A phenylalanine on one of the target's loops lies beneath the binder's helix, while a neighbouring target strand pairs with the binder's first strand. The target is a NUDIX domain-containing protein from Lactobacillales, possibly just one domain of it, and the binder is a 71-residue minibinder.

Target sequence: MAYHELEKVELTNMCAIIDEKNQKVLVQERKKSWTGIGFPGGHVEKGEALIPSTIREIKEETGLDISNLKPCGIKDWFEPKKNRRYMVFLYSTTTFSG

Starting binder sequence: MKRRLFILDITDIRLVGHDPARRRRRYRGTRTDDDGEREEFTIVVDEDDGDDDVQAFALAAMLDRLREELQ

In silico complex, binder last:
Amino acid sequence: MAYHELEKVELTNMCAIIDEKNQKVLVQERKKSWTGIGFPGGHVEKGEALIPSTIREIKEETGLDISNLKPCGIKDWFEPKKNRRYMVFLYSTTTFSG
Amino acid sequence: MKRRLFILDITDIRLVGHDPARRRRRYRGTRTDDDGEREEFTIVVDEDDGDDDVQAFALAAMLDRLREELQ
Repeated sequence: MAYHELEKVELTNMCAIIDEKNQKVLVQERKKSWTGIGFPGGHVEKGEALIPSTIREIKEETGLDISNLKPCGIKDWFEPKKNRRYMVFLYSTTTFSG
Repeated sequence: MKRRLFILDITDIRLVGHDPARRRRRYRGTRTDDDGEREEFTIVVDEDDGDDDVQAFALAAMLDRLREELQ
């Protein structure tokens, strides 16, 4: 069995909030590297589970209450200068109110 | 902190250019702000910028999901 070293990981989330009837999605403005849009989300806090973290971040960012989150993918990359892996857990939902 | 929120027409988002030599992709779509103003927008993704790349990945995954739900 190969032994390998533990890696530092930054855990984050994003959620696509979909108005399925009208085929629209909620996004927020990004002003940094590219002008336009991004999906709302944020960091998973210490001790926090992924789904509750995503619900909390969406409430903070958009004011919406969401549920029935479906996993849509994981994107990750290694950041050599920070010696860490950045991970984004992508969710979607059509269930929102607020 | 307050951020402006927009509504995207999911079926309108499309890849319009890919420059693999410069590692860039271009998407075009329509956004609607909370005042109901519609405008066309362009997203240029730098494939070497992880934040840009994750937004492009998220867009692709969301569009695939929506197409599956409409089947």

All structures and binding outcomes here are computational estimates, and none has been measured. Each mutant is built on and compared with the reference, the best binder so far.

## Mutant 1

Does R31->I compromise binding relative to the reference? Yes, it is predicted to. R31, on the binder's third strand, only grazes target G36 and I37. With isoleucine there, the binder cannot be placed reliably on the target. Such faint contacts do not explain the loss.

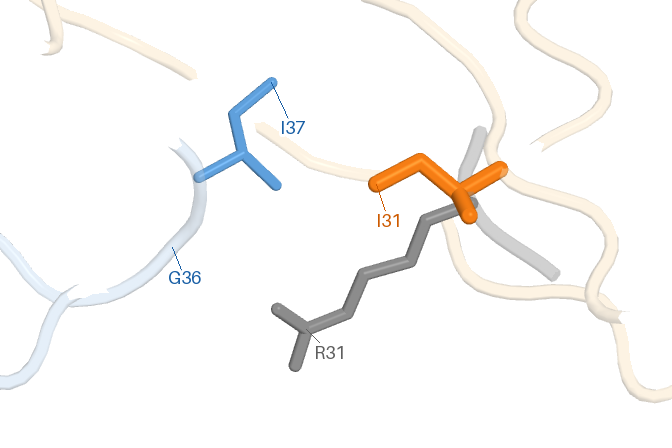
R31->I is overlaid on the earlier pose near target G36 and I37, with the old side chain gray, the new one orange and target residues blue. Only one of the repeated predictions is pictured each time, with dashes for its possible hydrogen bonds; the text counts only contacts that most of the models share.

## Mutant 2

Will the target be bound less tightly after R4->H/T11->N? No, about equally tightly, by prediction. Both positions lie in loops flanking the binder's first strand. H4 keeps the backbone hydrogen bond to target E29 but gives up the arginine's packing there, and N11 rests on target Q23 as threonine does. The backbone pairing may matter more than these side chains.

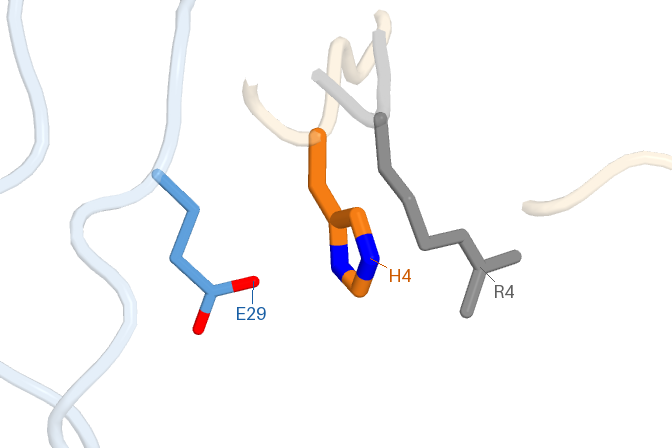
R4->H is shown beside target E29.

## Mutant 3

Consider D53->A/E69->H. Does it raise, lower or preserve binding? It is expected to preserve it. Binder loop residue D53 loses its salt bridge to target K75. In the binder's helix, replacing E69 removes a salt bridge to target K70 but also a like-charge encounter with target E20. Neither new residue makes steady contact, so these charges seem dispensable or their effects cancel.

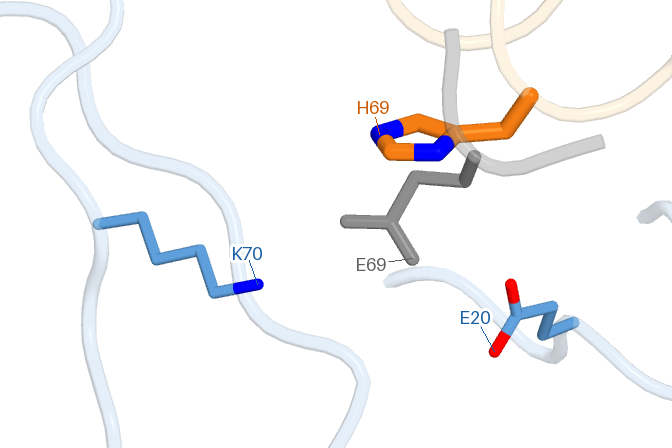
E69->H is shown with target E20 and K70.

## Mutant 4

Is D53->P worth making? Not for binding, as little change is predicted. The binder's loop trades its salt bridge to target K75 for packing of the proline ring on target W77. Nonpolar contacts elsewhere come and go, and the exchanges appear to balance.

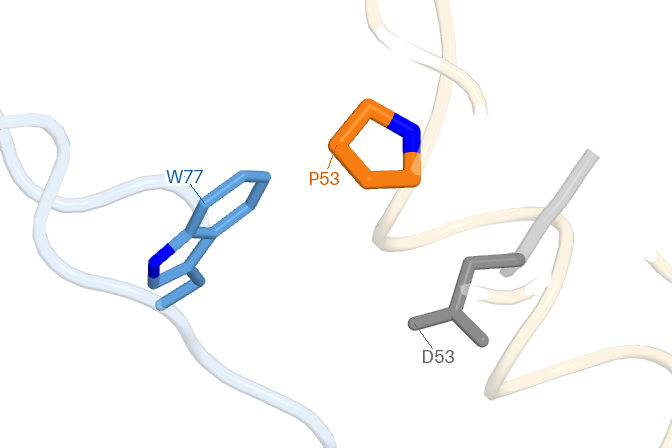
D53->P is shown near target W77, with the old binder overlaid on the new pose.

## Mutant 5

Compared with the reference, does F6->Y/A61->H improve binding? Yes, predicted binding improves. In the binder's first strand, Y6 retains the phenylalanine's backbone bond to target V27 and its packing on target E29. In the helix, A61 hardly reaches target C72 and L90, whereas the longer, polar H61 hydrogen-bonds to the C72 backbone and packs on L90.

The new contacts are at position 61, but neither mutation is tested alone, so the credit stays with the pair. Both carry forward into the reference.

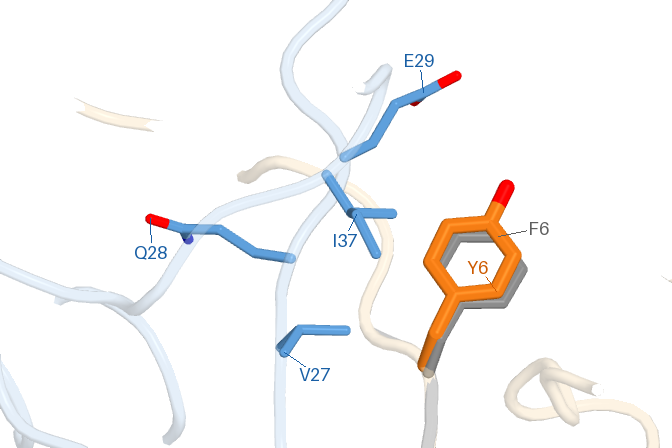
F6->Y is shown with target V27, Q28, E29 and I37.

## Mutant 6

Could R3->Y/L8->A give the binder a tighter hold? No, the computed hold is far looser. Binder loop residue R3 lies against target Q28, near the like charge of target R30. L8, in the binder's first strand, bonds backbone to backbone with target V25 and packs on target V25, V27 and I37.

The mutant has no dependable pose. Alanine is probably too short for that nonpolar patch, though this pair cannot separate the two mutations.

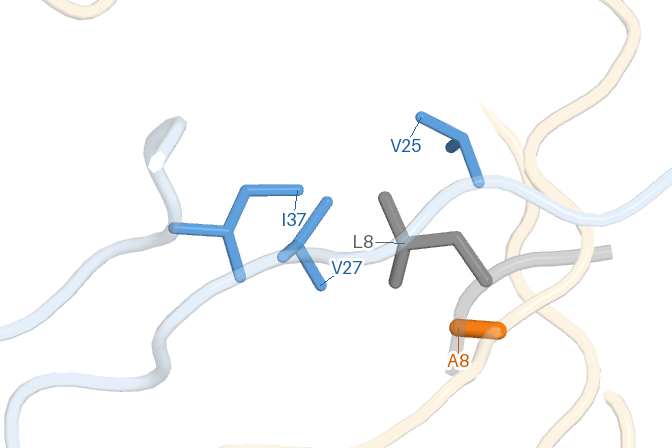
L8->A is shown with target V25, V27 and I37.

## Mutant 7

Does Y6->R compromise binding? Yes, severely, according to the prediction. Binder Y6 pairs with target V27 and lies against target E29. Arginine might seem a natural partner for that glutamate, yet no credible pose emerges. Phenylalanine and tyrosine both fit here, suggesting that a flat ring serves better than a flexible, charged chain.

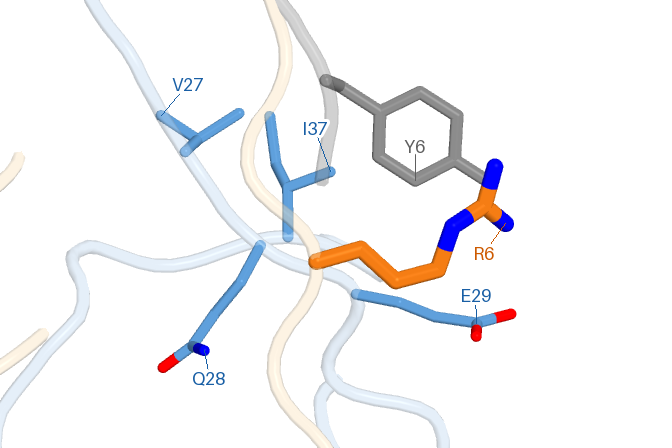
Y6->R is overlaid on the earlier pose beside target V27, Q28, E29 and I37.

## Mutant 8

Will the target be bound less tightly after L8->Q? Yes, much less tightly in the model. Glutamine is close to leucine in size, but it brings a polar amide to the nonpolar side chains of target V25, V27 and I37. The binder finds no reliable placement, which suggests that bulk alone is insufficient here.

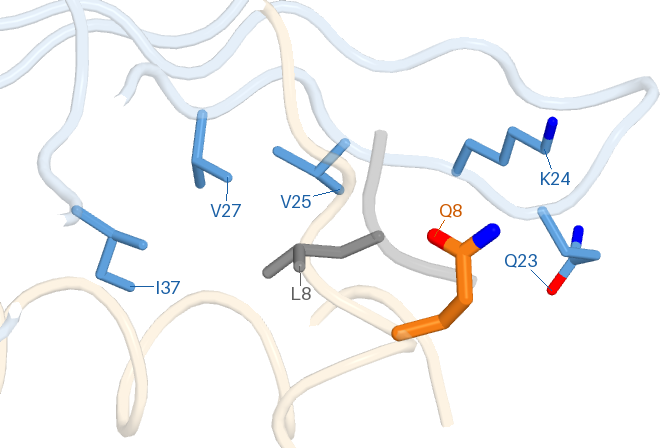
L8->Q is shown with target Q23, K24, V25, V27 and I37.

## Mutant 9

Consider F57->P. Does it raise, lower or preserve binding? It raises predicted binding. F57, near the start of the binder's helix, packs on target K75, while P57 packs on target W77. The pose shifts, bringing binder A58 onto target K75, binder V54 onto target Y86 and binder D53 into a salt bridge with target R30. Binder A58 also leaves target F39.

Proline is often tolerated in a helix's first turn and sits well against aromatic rings, so the gain may come from reseating the helix. P57 joins the reference.

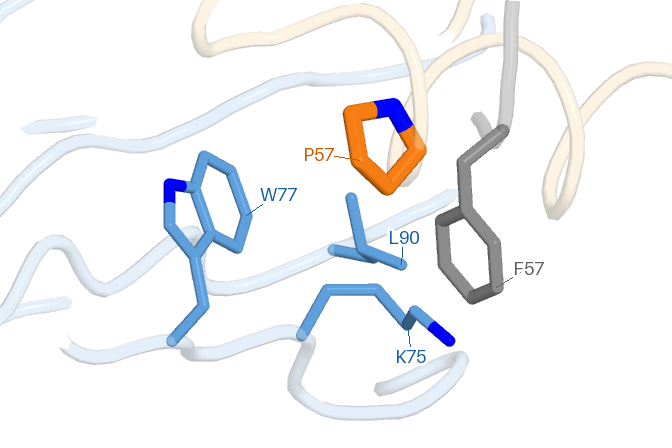
F57->P is shown with target K75, W77 and L90.

## Mutant 10

Is I10->A/R65->E worth making? Probably not, since binding is predicted to fall. Just past the binder's first strand, A10 keeps the backbone bond to target Q23 but loses the isoleucine's packing on target Q23, K24 and V25. In the helix, R65 packs on target C72 and hydrogen-bonds to its backbone, whereas E65, a poor hydrogen-bond donor, only brushes it. Either loss could be responsible.

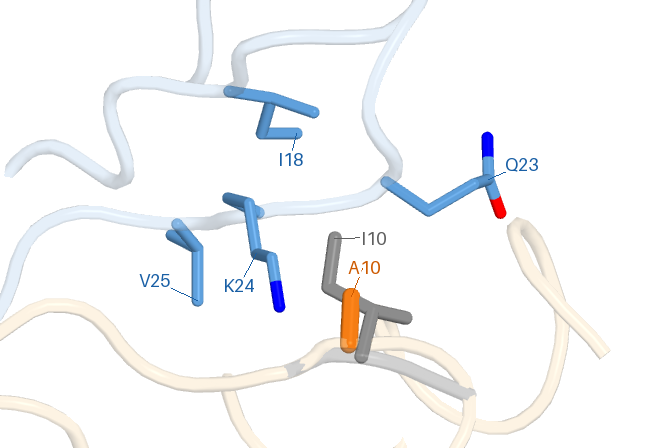
I10->A is shown with target I18, Q23, K24 and V25.

## Mutant 11

Compared with the reference, does L8->R improve binding? No, computed binding declines sharply. Binder L8 pairs with target V25 and packs on target V25 and V27. R8 instead pairs with V27 and forms a salt bridge with target E29, while binder Y6 moves its backbone bond from V27 to E29.

The strand has slipped by two residues. The charge seems unsuited to the nonpolar patch, and the new salt bridge does not make up for the move.

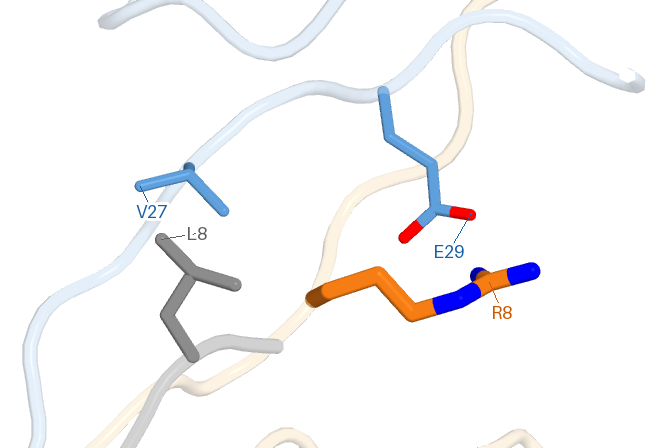
L8->R is shown with target V27 and E29, with the old binder overlaid on the new pose.

## Mutant 12

Could I43->Q give the binder a tighter hold? Yes, a tighter hold is predicted. I43, on the binder's fourth strand, packs on target I37. Q43 keeps that contact, extends to target G36 and hydrogen-bonds to the I37 backbone. An amide can satisfy a loop's exposed backbone as isoleucine cannot, which plausibly explains the gain.

Elsewhere, binder D52 gains a salt bridge to target K82, and binder D53 loses its own to target R30. Q43 is kept in the reference.

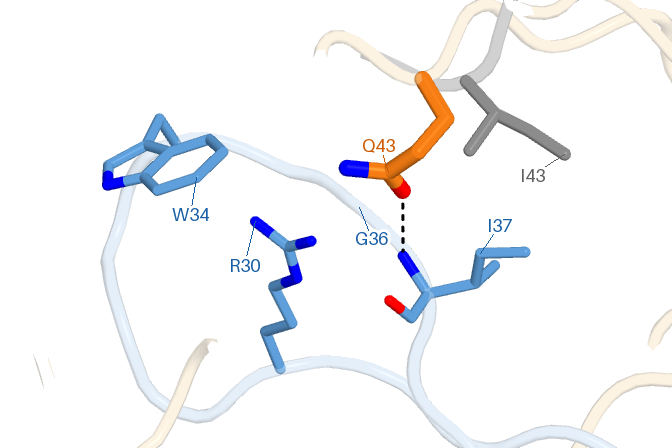
I43->Q is shown with target R30, W34, G36 and I37.

## Mutant 13

Does R4->K/L8->A compromise binding? Yes, a large drop is predicted. Binder K4 keeps the positive charge but loses the backbone bond and packing at target E29. Binder A8 leaves the nonpolar patch and pairs with target V27 instead of V25. Binder Y6 and I10 move to target E29 and V25, so the strand slips again, which could itself account for the lost contacts at position 4.

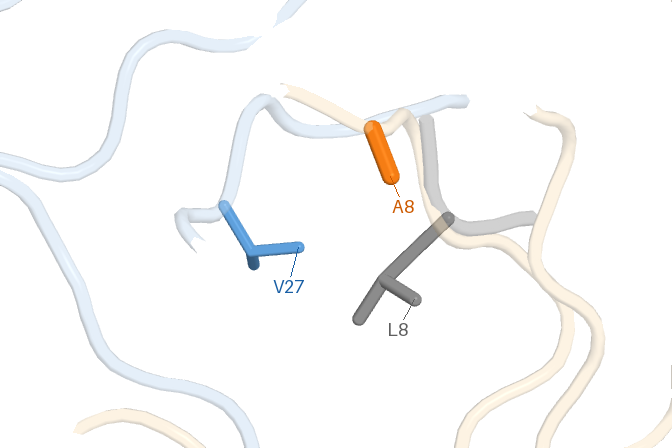
L8->A is shown with target V27, with the old binder overlaid on the new pose.

## Mutant 14

Will the target be bound less tightly after D49->N/M62->I? Yes, far less tightly, by prediction. Binder loop residue D49 has no steady contact, and N49 merely skims target W77. In the helix, M62 packs on target A16, F39 and L90, but I62 no longer reaches A16. Binder Q55 also loses its hydrogen bond to target Y86.

Methionine's long, flexible chain may fit this pocket better than branched isoleucine, although neither mutation is isolated.

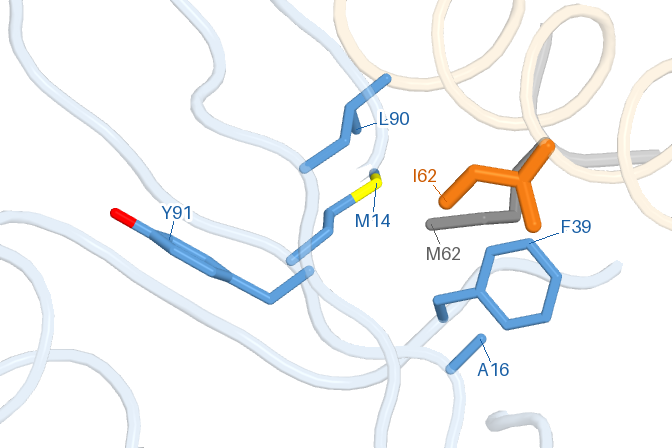
M62->I is shown with target M14, A16, F39, L90 and Y91.

## Mutant 15

Consider R3->Y/G50->T. Does it raise, lower or preserve binding? It preserves it in the model. Binder Y3 still packs on target Q28, exchanges target K31 for E61, and removes the like-charge approach to K31. In another binder loop, T50 just grazes target E79. Tyrosine seems tolerated at position 3, which points to L8->A as the likelier cause of the drop in mutant 6.

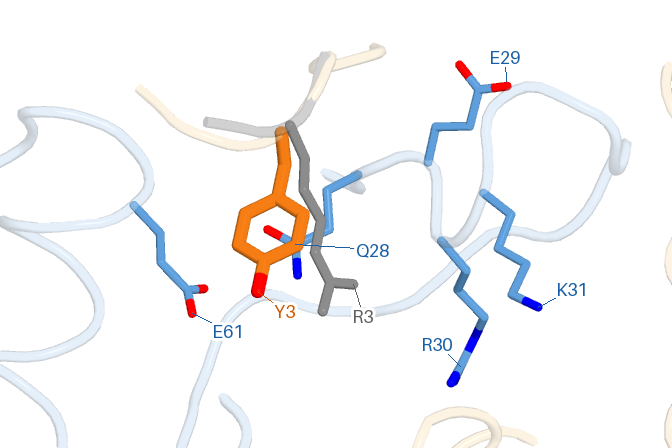
R3->Y is shown with target Q28, E29, R30, K31 and E61.

## Mutant 16

Is R25->A worth making? Not for binding, where essentially no change is expected. Position 25 lies on the binder's third strand, and neither arginine nor alanine makes steady contact with the target, so the interface has little to gain or lose.

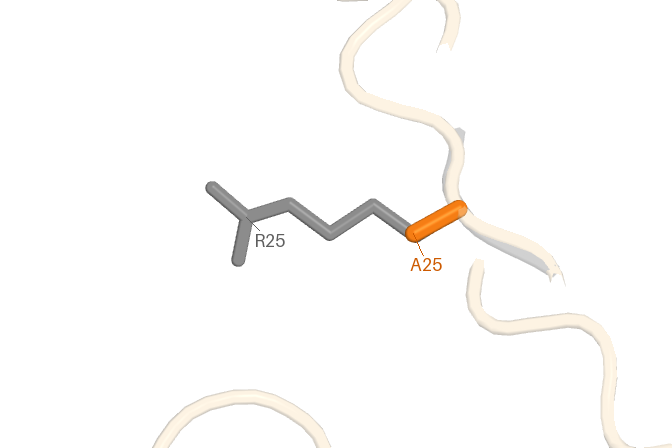
R25->A is shown with no target residue close enough to draw.

## Mutant 17

Compared with the reference, does L8->A alone improve binding? No, predicted binding falls steeply. The binder loses its leucine's packing on target V25, V27 and I37, and A8 pairs with V27 as the strand slides. This mutation is therefore enough to produce the slip seen in mutant 13. Alanine, glutamine and arginine all fare poorly here, suggesting that a sizeable nonpolar side chain holds the strand in register.

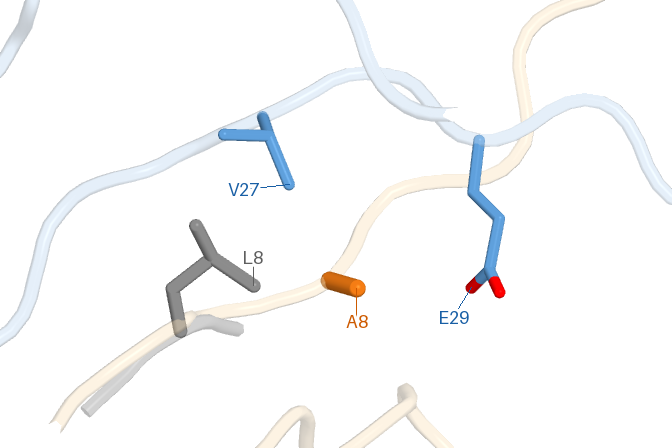
L8->A is shown with target V27 and E29, with the old binder overlaid on the new pose.

## What the target wants

The best design overall is mutant 12, carrying F6->Y/I43->Q/F57->P/A61->H. Its interface is modelled with confidence, and it is predicted to bind far better than the starting binder.

Final binder sequence: MKRRLYILDITDIRLVGHDPARRRRRYRGTRTDDDGEREEFTQVVDEDDGDDDVQAPALAHMLDRLREELQ

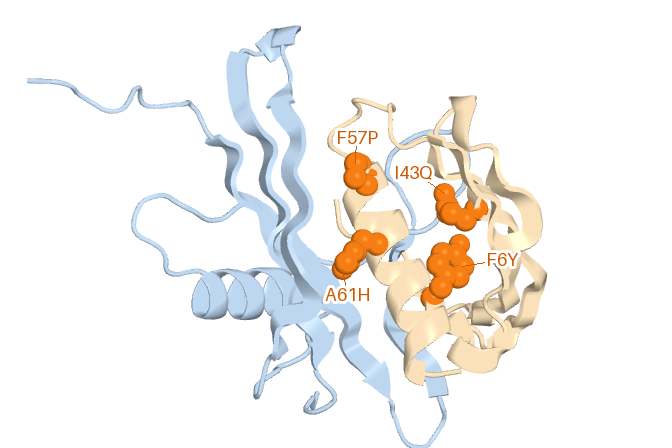
The whole final complex is shown with the target pale blue, the binder pale orange and side chains that differ from the start as orange spheres.

The predictions favor a strand paired in register, with binder positions 4, 6, 8 and 10 opposite target E29, V27, V25 and Q23. The evidence is clearest for leucine at 8, followed by an aromatic ring at 6. Beside the strand, they favor glutamine at binder position 43, bonding to the backbone of target I37.

In the binder's helix, they favor proline at 57 against target W77. With evidence only from paired mutations, they also support histidine at 61 and arginine at 65 bonding to the target C72 backbone, methionine at 62 against target A16, F39 and L90, and isoleucine at 10 beside the strand. Binder positions 3, 4, 11, 25, 50, 53 and 69 appear tolerant of the substitutions tried.

The predictions argue against small, polar or charged residues at binder position 8, arginine at 6 and isoleucine at 31. A possible salt bridge appears to be a poor trade for the packing that keeps the strand in place.